User: The target is a DUF721 domain-containing protein from Actinomycetota.

Target sequence: MTPWQPDPPPDPGPRRLDESLDRLARGIGGPSATALGGVFTRWAEVVGEQVAAHATPLSLASGKLVVSVDHPTWATELRYLQSVVLGRLDEAVGQGVVRSLEVRVRPR

Starting binder: MKLSKEEEKELKESIPTTISLILRAIYKYSNNPEDYDILIPQATLLIRRLEFLNEMARHNPSLQYNISEVIDDLKEYKEHIKKRKEKKQ

Here is the predicted structure of the unmutated complex.
Amino acid sequence: MTPWQPDPPPDPGPRRLDESLDRLARGIGGPSATALGGVFTRWAEVVGEQVAAHATPLSLASGKLVVSVDHPTWATELRYLQSVVLGRLDEAVGQGVVRSLEVRVRPR
Amino acid sequence: MKLSKEEEKELKESIPTTISLILRAIYKYSNNPEDYDILIPQATLLIRRLEFLNEMARHNPSLQYNISEVIDDLKEYKEHIKKRKEKKQ
Repeated sequence: MTPWQPDPPPDPGPRRLDESLDRLARGIGGPSATALGGVFTRWAEVVGEQVAAHATPLSLASGKLVVSVDHPTWATELRYLQSVVLGRLDEAVGQGVVRSLEVRVRPR
Repeated sequence: MKLSKEEEKELKESIPTTISLILRAIYKYSNNPEDYDILIPQATLLIRRLEFLNEMARHNPSLQYNISEVIDDLKEYKEHIKKRKEKKQ
């Protein structure tokens, strides 16, 4: 039995979903499903509510997190703060899970 | 048969994003029965996305198997949530 961690338990439903998600994630050489989920579910905690309202993570692959912003001003802000954001992501989901940000501008 | 570099890149980018969206939907909507009307359609859309990715992976049987497992389990999870919604009525 793997020891429990303090993140919320899986919601009522088959525990098989957590297991199959992790197998899929690891099958493509990526981080665990928990780490992947944390990048997206803890995004507002990492970047703050104001930035999260204008910046949405799109994908994470090979350590590169692609983020969509709705205006070029937010792209400039995220690029300026890249090292801070990466450091907070290391704390939130593990060292080296996200190693770079790629910021794309997509109007709403 | 080999995947193109473009197809391989799309699978490696789209699969982690899809996993994250599944986990985010469960985290955000599964603890409040009022949100089941949001969770169920999102799970349906994510199943469709996985089915698309499964077809993209048609030349990689082990990847297809892993995607198919998630599809089956997410369908079961969605039915479980539907049953809980009916029970709460």

Expert: All structures and binding outcomes here are computed rather than measured.

User: What does Ile19Val/Ile22Leu/Leu63Met do to the starting binder?

Expert: It is predicted to be deleterious. In helix 1, Ile19 reaches the target's Leu21, Leu24, Ala25, Ala33 and Leu36, while the shorter valine keeps only Leu21. Positions 22 and 63 change little, so a poorly filled hydrophobic patch is the likely cost.

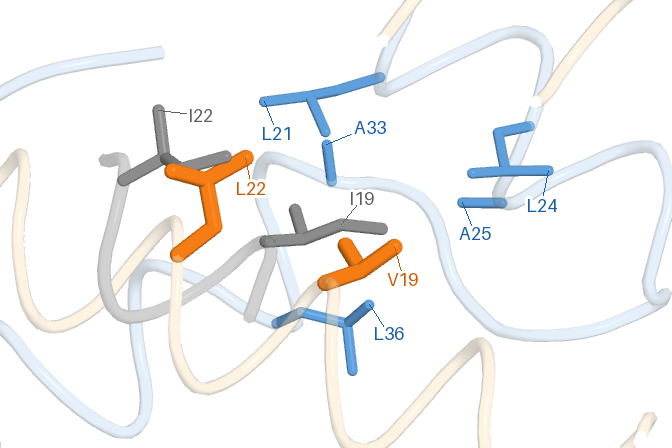
Ile19Val and Ile22Leu near target Leu21, Leu24 and Leu36, with old side chains gray, new ones orange and target residues blue. Here and below, any dashes link polar atoms that lie close in one sampled model; the discussion ignores those that don't recur across predictions.

User: And Pro16His/Leu23His?

Expert: The pair is predicted to be deleterious. Binder position 16 loses target Leu36. His23 keeps leucine's contacts and hydrogen-bonds to the target's Ala33 backbone, but a polar ring may suit this greasy surface poorly.

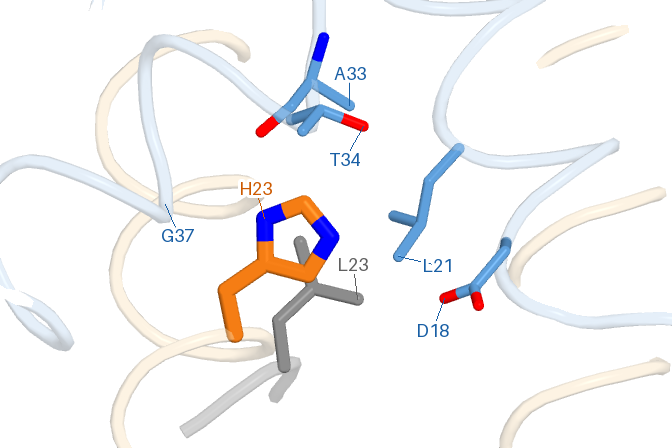
Leu23His beside target Leu21, Ala33 and Gly37.

User: What about Glu13Met/Glu76Asp?

Expert: This trial is predicted to be neutral, so the parent stays. The binder's Glu13 only grazes target Ala61, leaving little to lose, and Asp76 in helix 3 preserves the salt bridge to target Arg16.

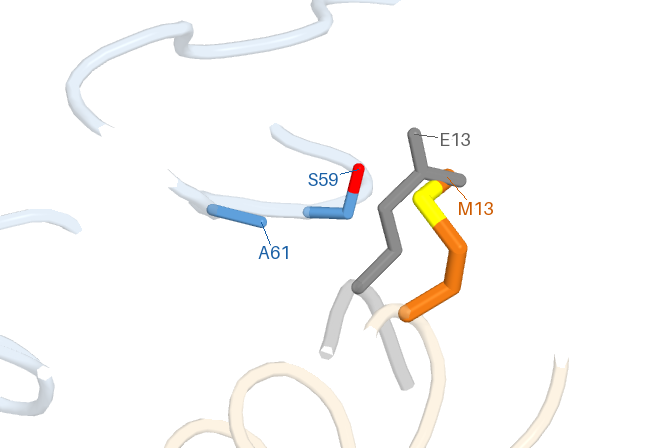
Glu13Met near target Ser59 and Ala61.

User: How does Lys12Pro/Ile15Val/Asp73Ser fare?

Expert: The predicted effect is neutral. The binder's Val15 still meets target Leu24 and Ile28, and position 12 loses only a faint contact. Ser73 retains the hydrogen bond to target Ser20 but drops the salt bridge to Arg16, which seems dispensable.

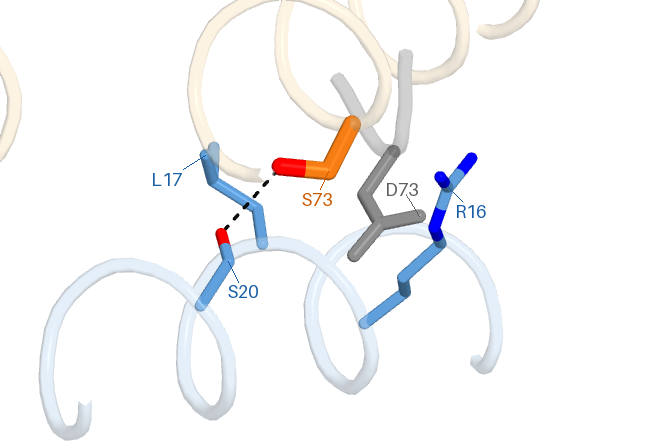
Asp73Ser beside target Arg16, Leu17 and Ser20.

User: What happens with Ile19Val/Ser20Arg/Glu76Val?

Expert: It is predicted to be strongly deleterious, and no reliable complex emerges. The binder shortens Ile19, replaces a small serine against target Phe40 with bulky arginine, and removes an acid paired with target Arg16. Their effects cannot be separated.

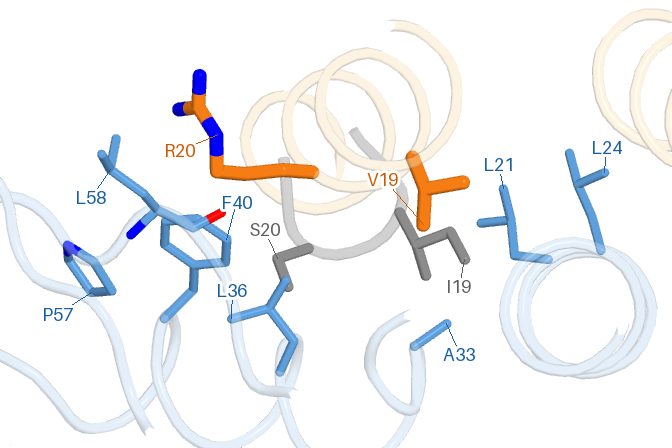
Ser20Arg and Ile19Val near target Leu21, Leu36 and Phe40.

User: And Asp73Glu/Glu76Lys?

Expert: These are predicted to be neutral. Both binder positions lose their salt bridges to target Arg16, and Glu73 also loses the hydrogen bond to target Ser20 while staying against Arg16 and Leu17. Such charge pairs may contribute little because water competes for them.

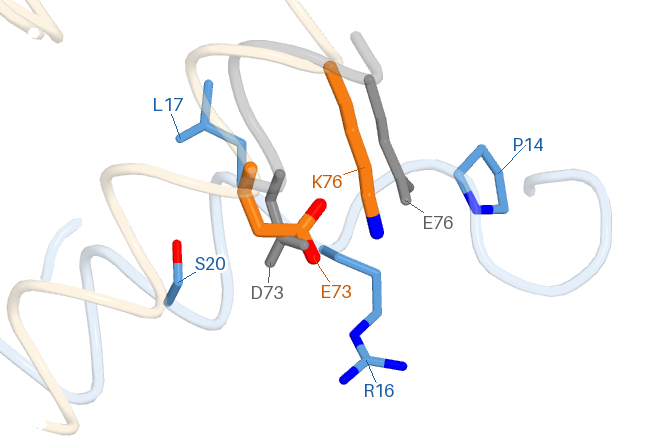
Asp73Glu and Glu76Lys near target Arg16, Leu17 and Ser20.

User: What does Asn66Asp/Val70Ala do?

Expert: It is predicted to be beneficial and becomes the parent. In helix 3, Asp66 rests on target Leu24 as asparagine did. Val70 presses against target Ser20, Leu21 and Leu24, whereas alanine just brushes them and Leu17. A smaller side chain may let the helices settle together, though the contacts show no obvious gain.

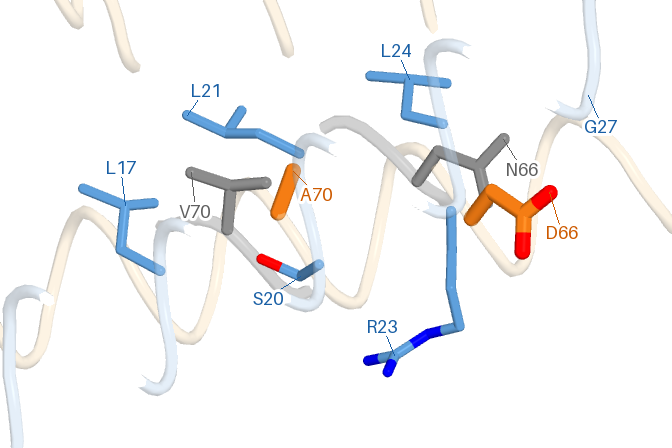
Val70Ala and Asn66Asp facing target Ser20, Leu21 and Leu24.

User: How about Ile19His/Asp73Glu/Tyr77Ala?

Expert: The prediction is strongly deleterious, with no dependable binding arrangement. Glu73 was tolerated earlier, so suspicion falls on polar His19 facing the target's leucines, and on removing the binder ring that covers target Gly13, Pro14 and Leu17.

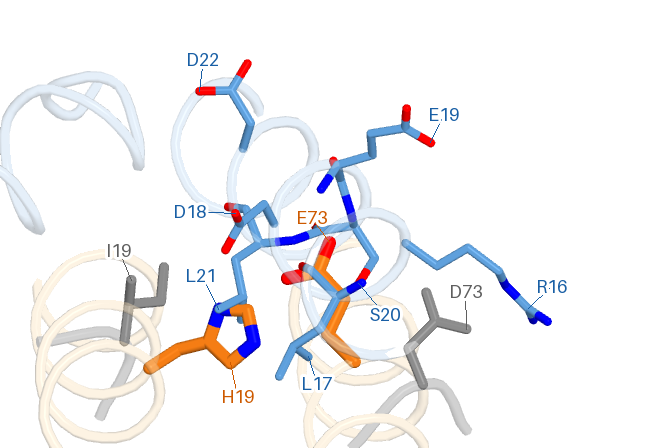
Ile19His and Asp73Glu laid onto the parent's pose, near target Arg16, Leu17 and Leu21.

User: And Leu63Phe/Asp73Leu/Leu74Met?

Expert: Together they are predicted to be deleterious. The binder's Phe63 and Met74 keep their contacts with target Ile28 and Leu17, respectively. Leu73 cannot hydrogen-bond to target Ser20, but Glu73 lost that bond harmlessly. The binder's Tyr77 slipping off target Leu17 may matter more.

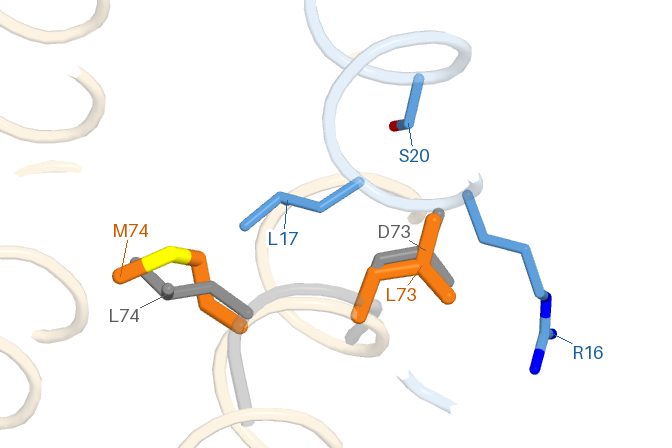
Asp73Leu and Leu74Met beside target Arg16, Leu17 and Ser20.

User: What comes of Leu45Ala/Tyr77Phe?

Expert: This is predicted to be strongly deleterious, leaving the binder without a convincing placement. Phe77 removes only a hydroxyl from the ring on target Pro14 and Leu17. Leu45, in helix 2, has no stable target contact, so alanine there might weaken the binder's own fold.

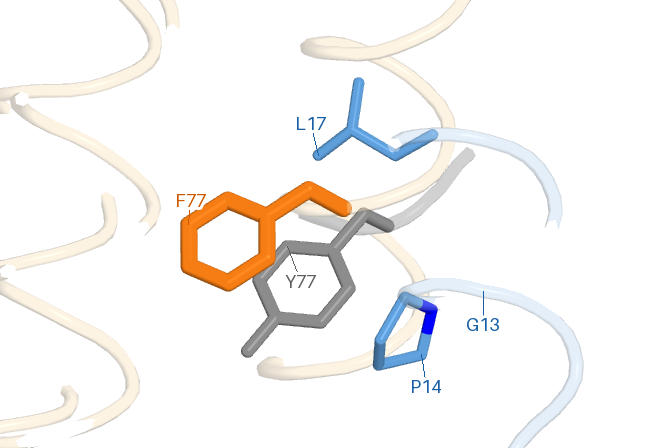
Tyr77Phe laid onto the parent's pose, beside target Gly13, Pro14 and Leu17.

User: What about Glu13Asp/Ile19Met/Leu50Phe?

Expert: A strongly deleterious effect is predicted, and the complex is too uncertain to read. The binder's Glu13 and Leu50 only skim the target. Flexible methionine may fit the target's leucine patch worse than Ile19, or Phe50 may crowd the binder's core.

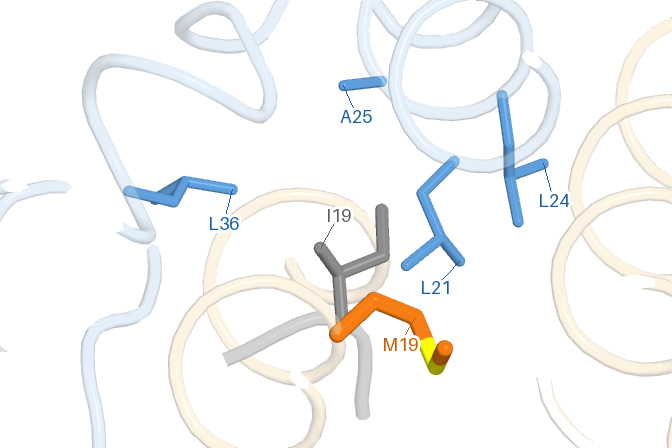
Ile19Met laid onto the parent's pose, near target Leu21, Leu24, Ala25 and Leu36.

User: How does Pro16Ala/Tyr27His/Asp66Leu fare?

Expert: It is predicted to be beneficial and is carried forward. The binder's Leu66 adds target Arg23 to its Leu24 contact, offering a nonpolar partner. His27 stays against target Phe40 and Thr41 and gains a hydrogen bond to the Phe40 backbone. Ala16 loses target Ile28 but suits a helix better than proline. Any of these could contribute.

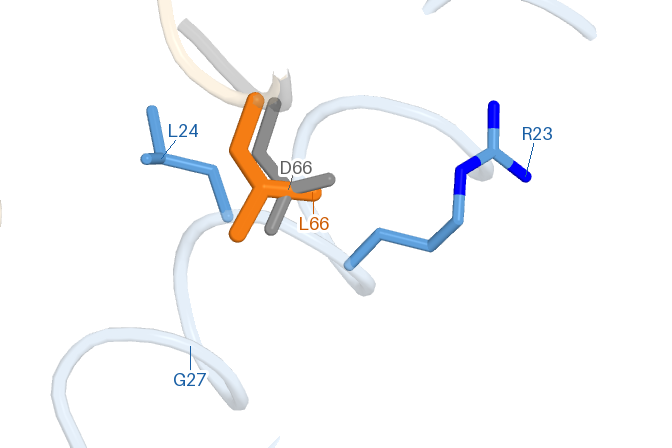
Asp66Leu beside target Arg23, Leu24 and Gly27.

User: And Lys12Arg/Glu69Trp?

Expert: The combination is predicted to be neutral. The binder's Arg12 adds a hydrogen bond to the backbone of target Ile28, while Trp69 gives up a salt bridge to target Arg23 and only grazes Ser20. The changes may cancel, or both may be minor.

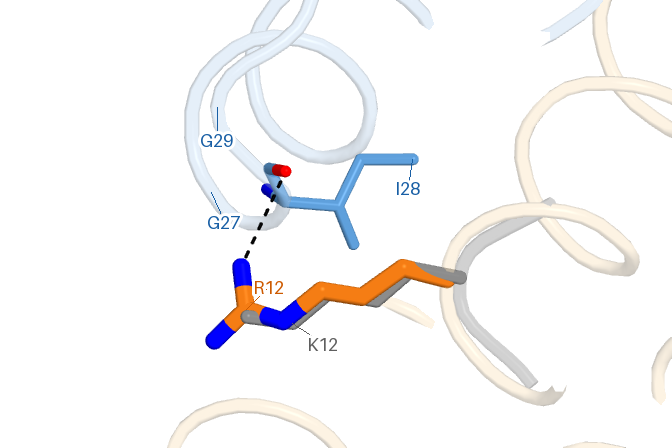
Lys12Arg near target Gly27, Ile28 and Gly29.

User: What does Arg24Lys/Ala70Val do?

Expert: It is predicted to be deleterious. Like arginine, the binder's Lys24 lies against target Phe40 and Leu58 and hydrogen-bonds to the Pro57 backbone. Val70 again presses on target Ser20, Leu21 and Leu24. This fits a preference for alanine, although lysine may share the cost.

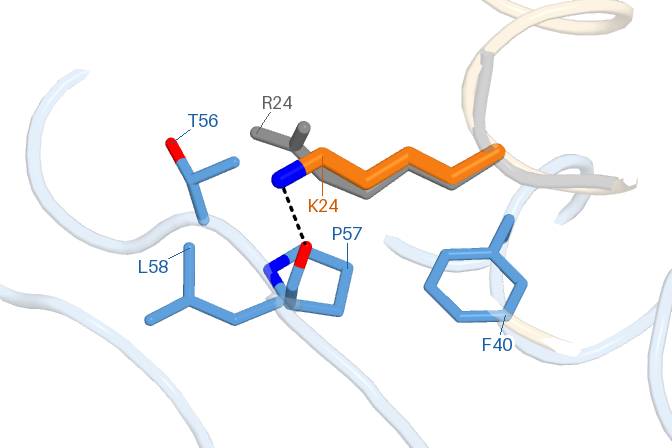
Arg24Lys beside target Phe40, Pro57 and Leu58.

User: What about Ser30Tyr/Tyr77Phe?

Expert: This pair is predicted to be beneficial and joins the parent. Where serine made no lasting contact, the binder's Tyr30 reaches target Pro12 and hydrogen-bonds to its backbone. Phe77 loses target Gly13 but keeps Pro14 and Leu17, and the binder's Ile22 and Ile26 now meet Leu17 too. Since phenylalanine is accepted here, Leu45Ala probably explains the earlier loss.

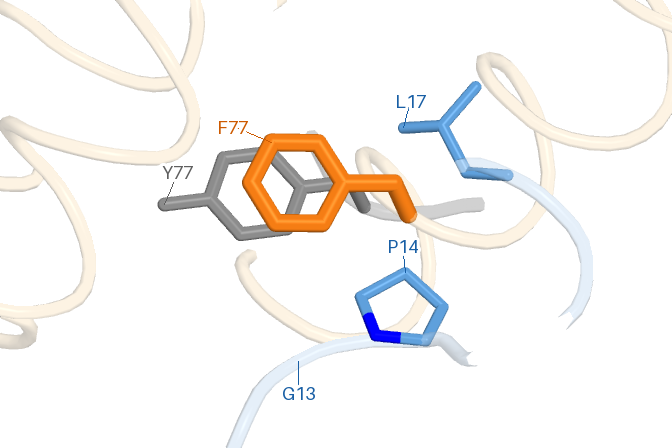
Tyr77Phe beside target Gly13, Pro14 and Leu17.

User: And Thr17Glu/Leu21Glu/Lys78Arg?

Expert: These substitutions are predicted to be beneficial and are kept. The binder's Glu17 skims target Ser59, Leu60 and Ala61 as threonine did, Glu21 sits more loosely by target Ser59 than leucine, and position 78 has no steady contact before or after. The contacts do not explain the gain.

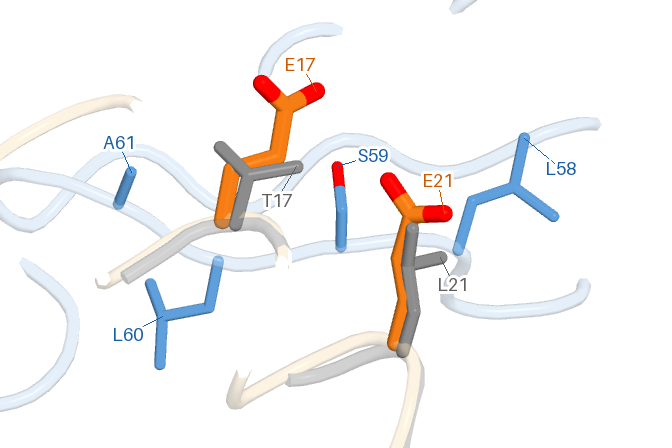
Thr17Glu and Leu21Glu near target Leu58, Ser59, Leu60 and Ala61.

User: How does Lys12Leu/Ile19Ser/Leu23Ile fare?

Expert: It is predicted to be deleterious. The binder's Leu12 keeps target Ile28, but small, polar Ser19 loses target Ala25 and only brushes Leu21 and Leu24. Ile23 loses target Gly37 and Phe40. Thinner hydrophobic packing is the likely cause.

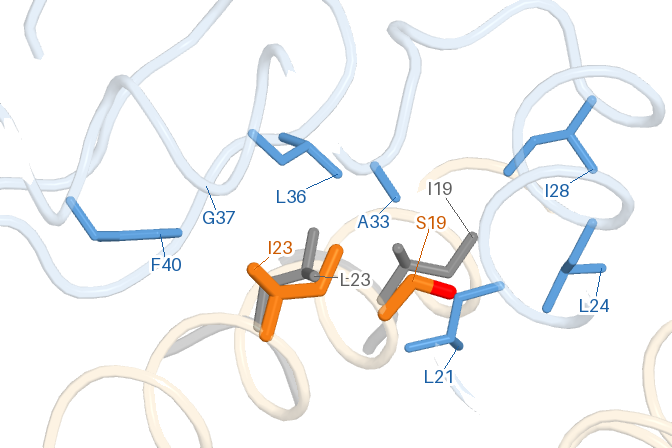
Leu23Ile and Ile19Ser near target Leu21, Leu24, Leu36 and Phe40.

User: Which design is best overall, and what does this target want?

Expert: The best carries Pro16Ala/Thr17Glu/Leu21Glu/Tyr27His/Ser30Tyr/Asn66Leu/Val70Ala/Tyr77Phe/Lys78Arg. It is predicted to bind far better than the start, with a confidently modelled interface.

Final binder: MKLSKEEEKELKESIAETISEILRAIHKYYNNPEDYDILIPQATLLIRRLEFLNEMARHNPSLQYLISEAIDDLKEFREHIKKRKEKKQ

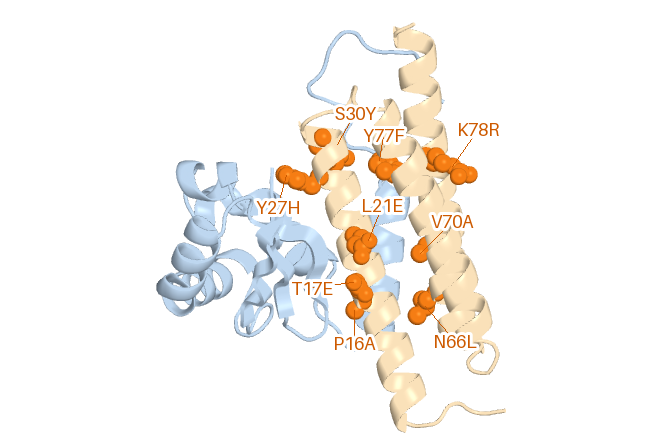
The final complex, with the target pale blue, the binder pale orange and side chains that differ from the start as orange spheres.

The predictions favor hydrophobic coverage of the target's Leu17, Leu21, Leu24, Ile28, Leu36 and Phe40 by binder helices 1 and 3. In helix 1, they favor keeping Ile19 and Leu23: every trial replacing either fares worse, though always alongside other substitutions. Small Ser20, Arg24 and His27 surround target Phe40, with the first two hydrogen-bonding to the target's backbone.

In helix 3, the favored binder has leucine at 66, small alanine at 70, leucine at 74 and an aromatic ring at 77 over target Pro14 and Leu17. Salt bridges to target Arg16 and Arg23 appear negotiable. The predictions argue against small or polar residues at binder position 19 and histidine at 23, and more tentatively against bulk at 20 or 70 and trimming Leu45, which may support the fold.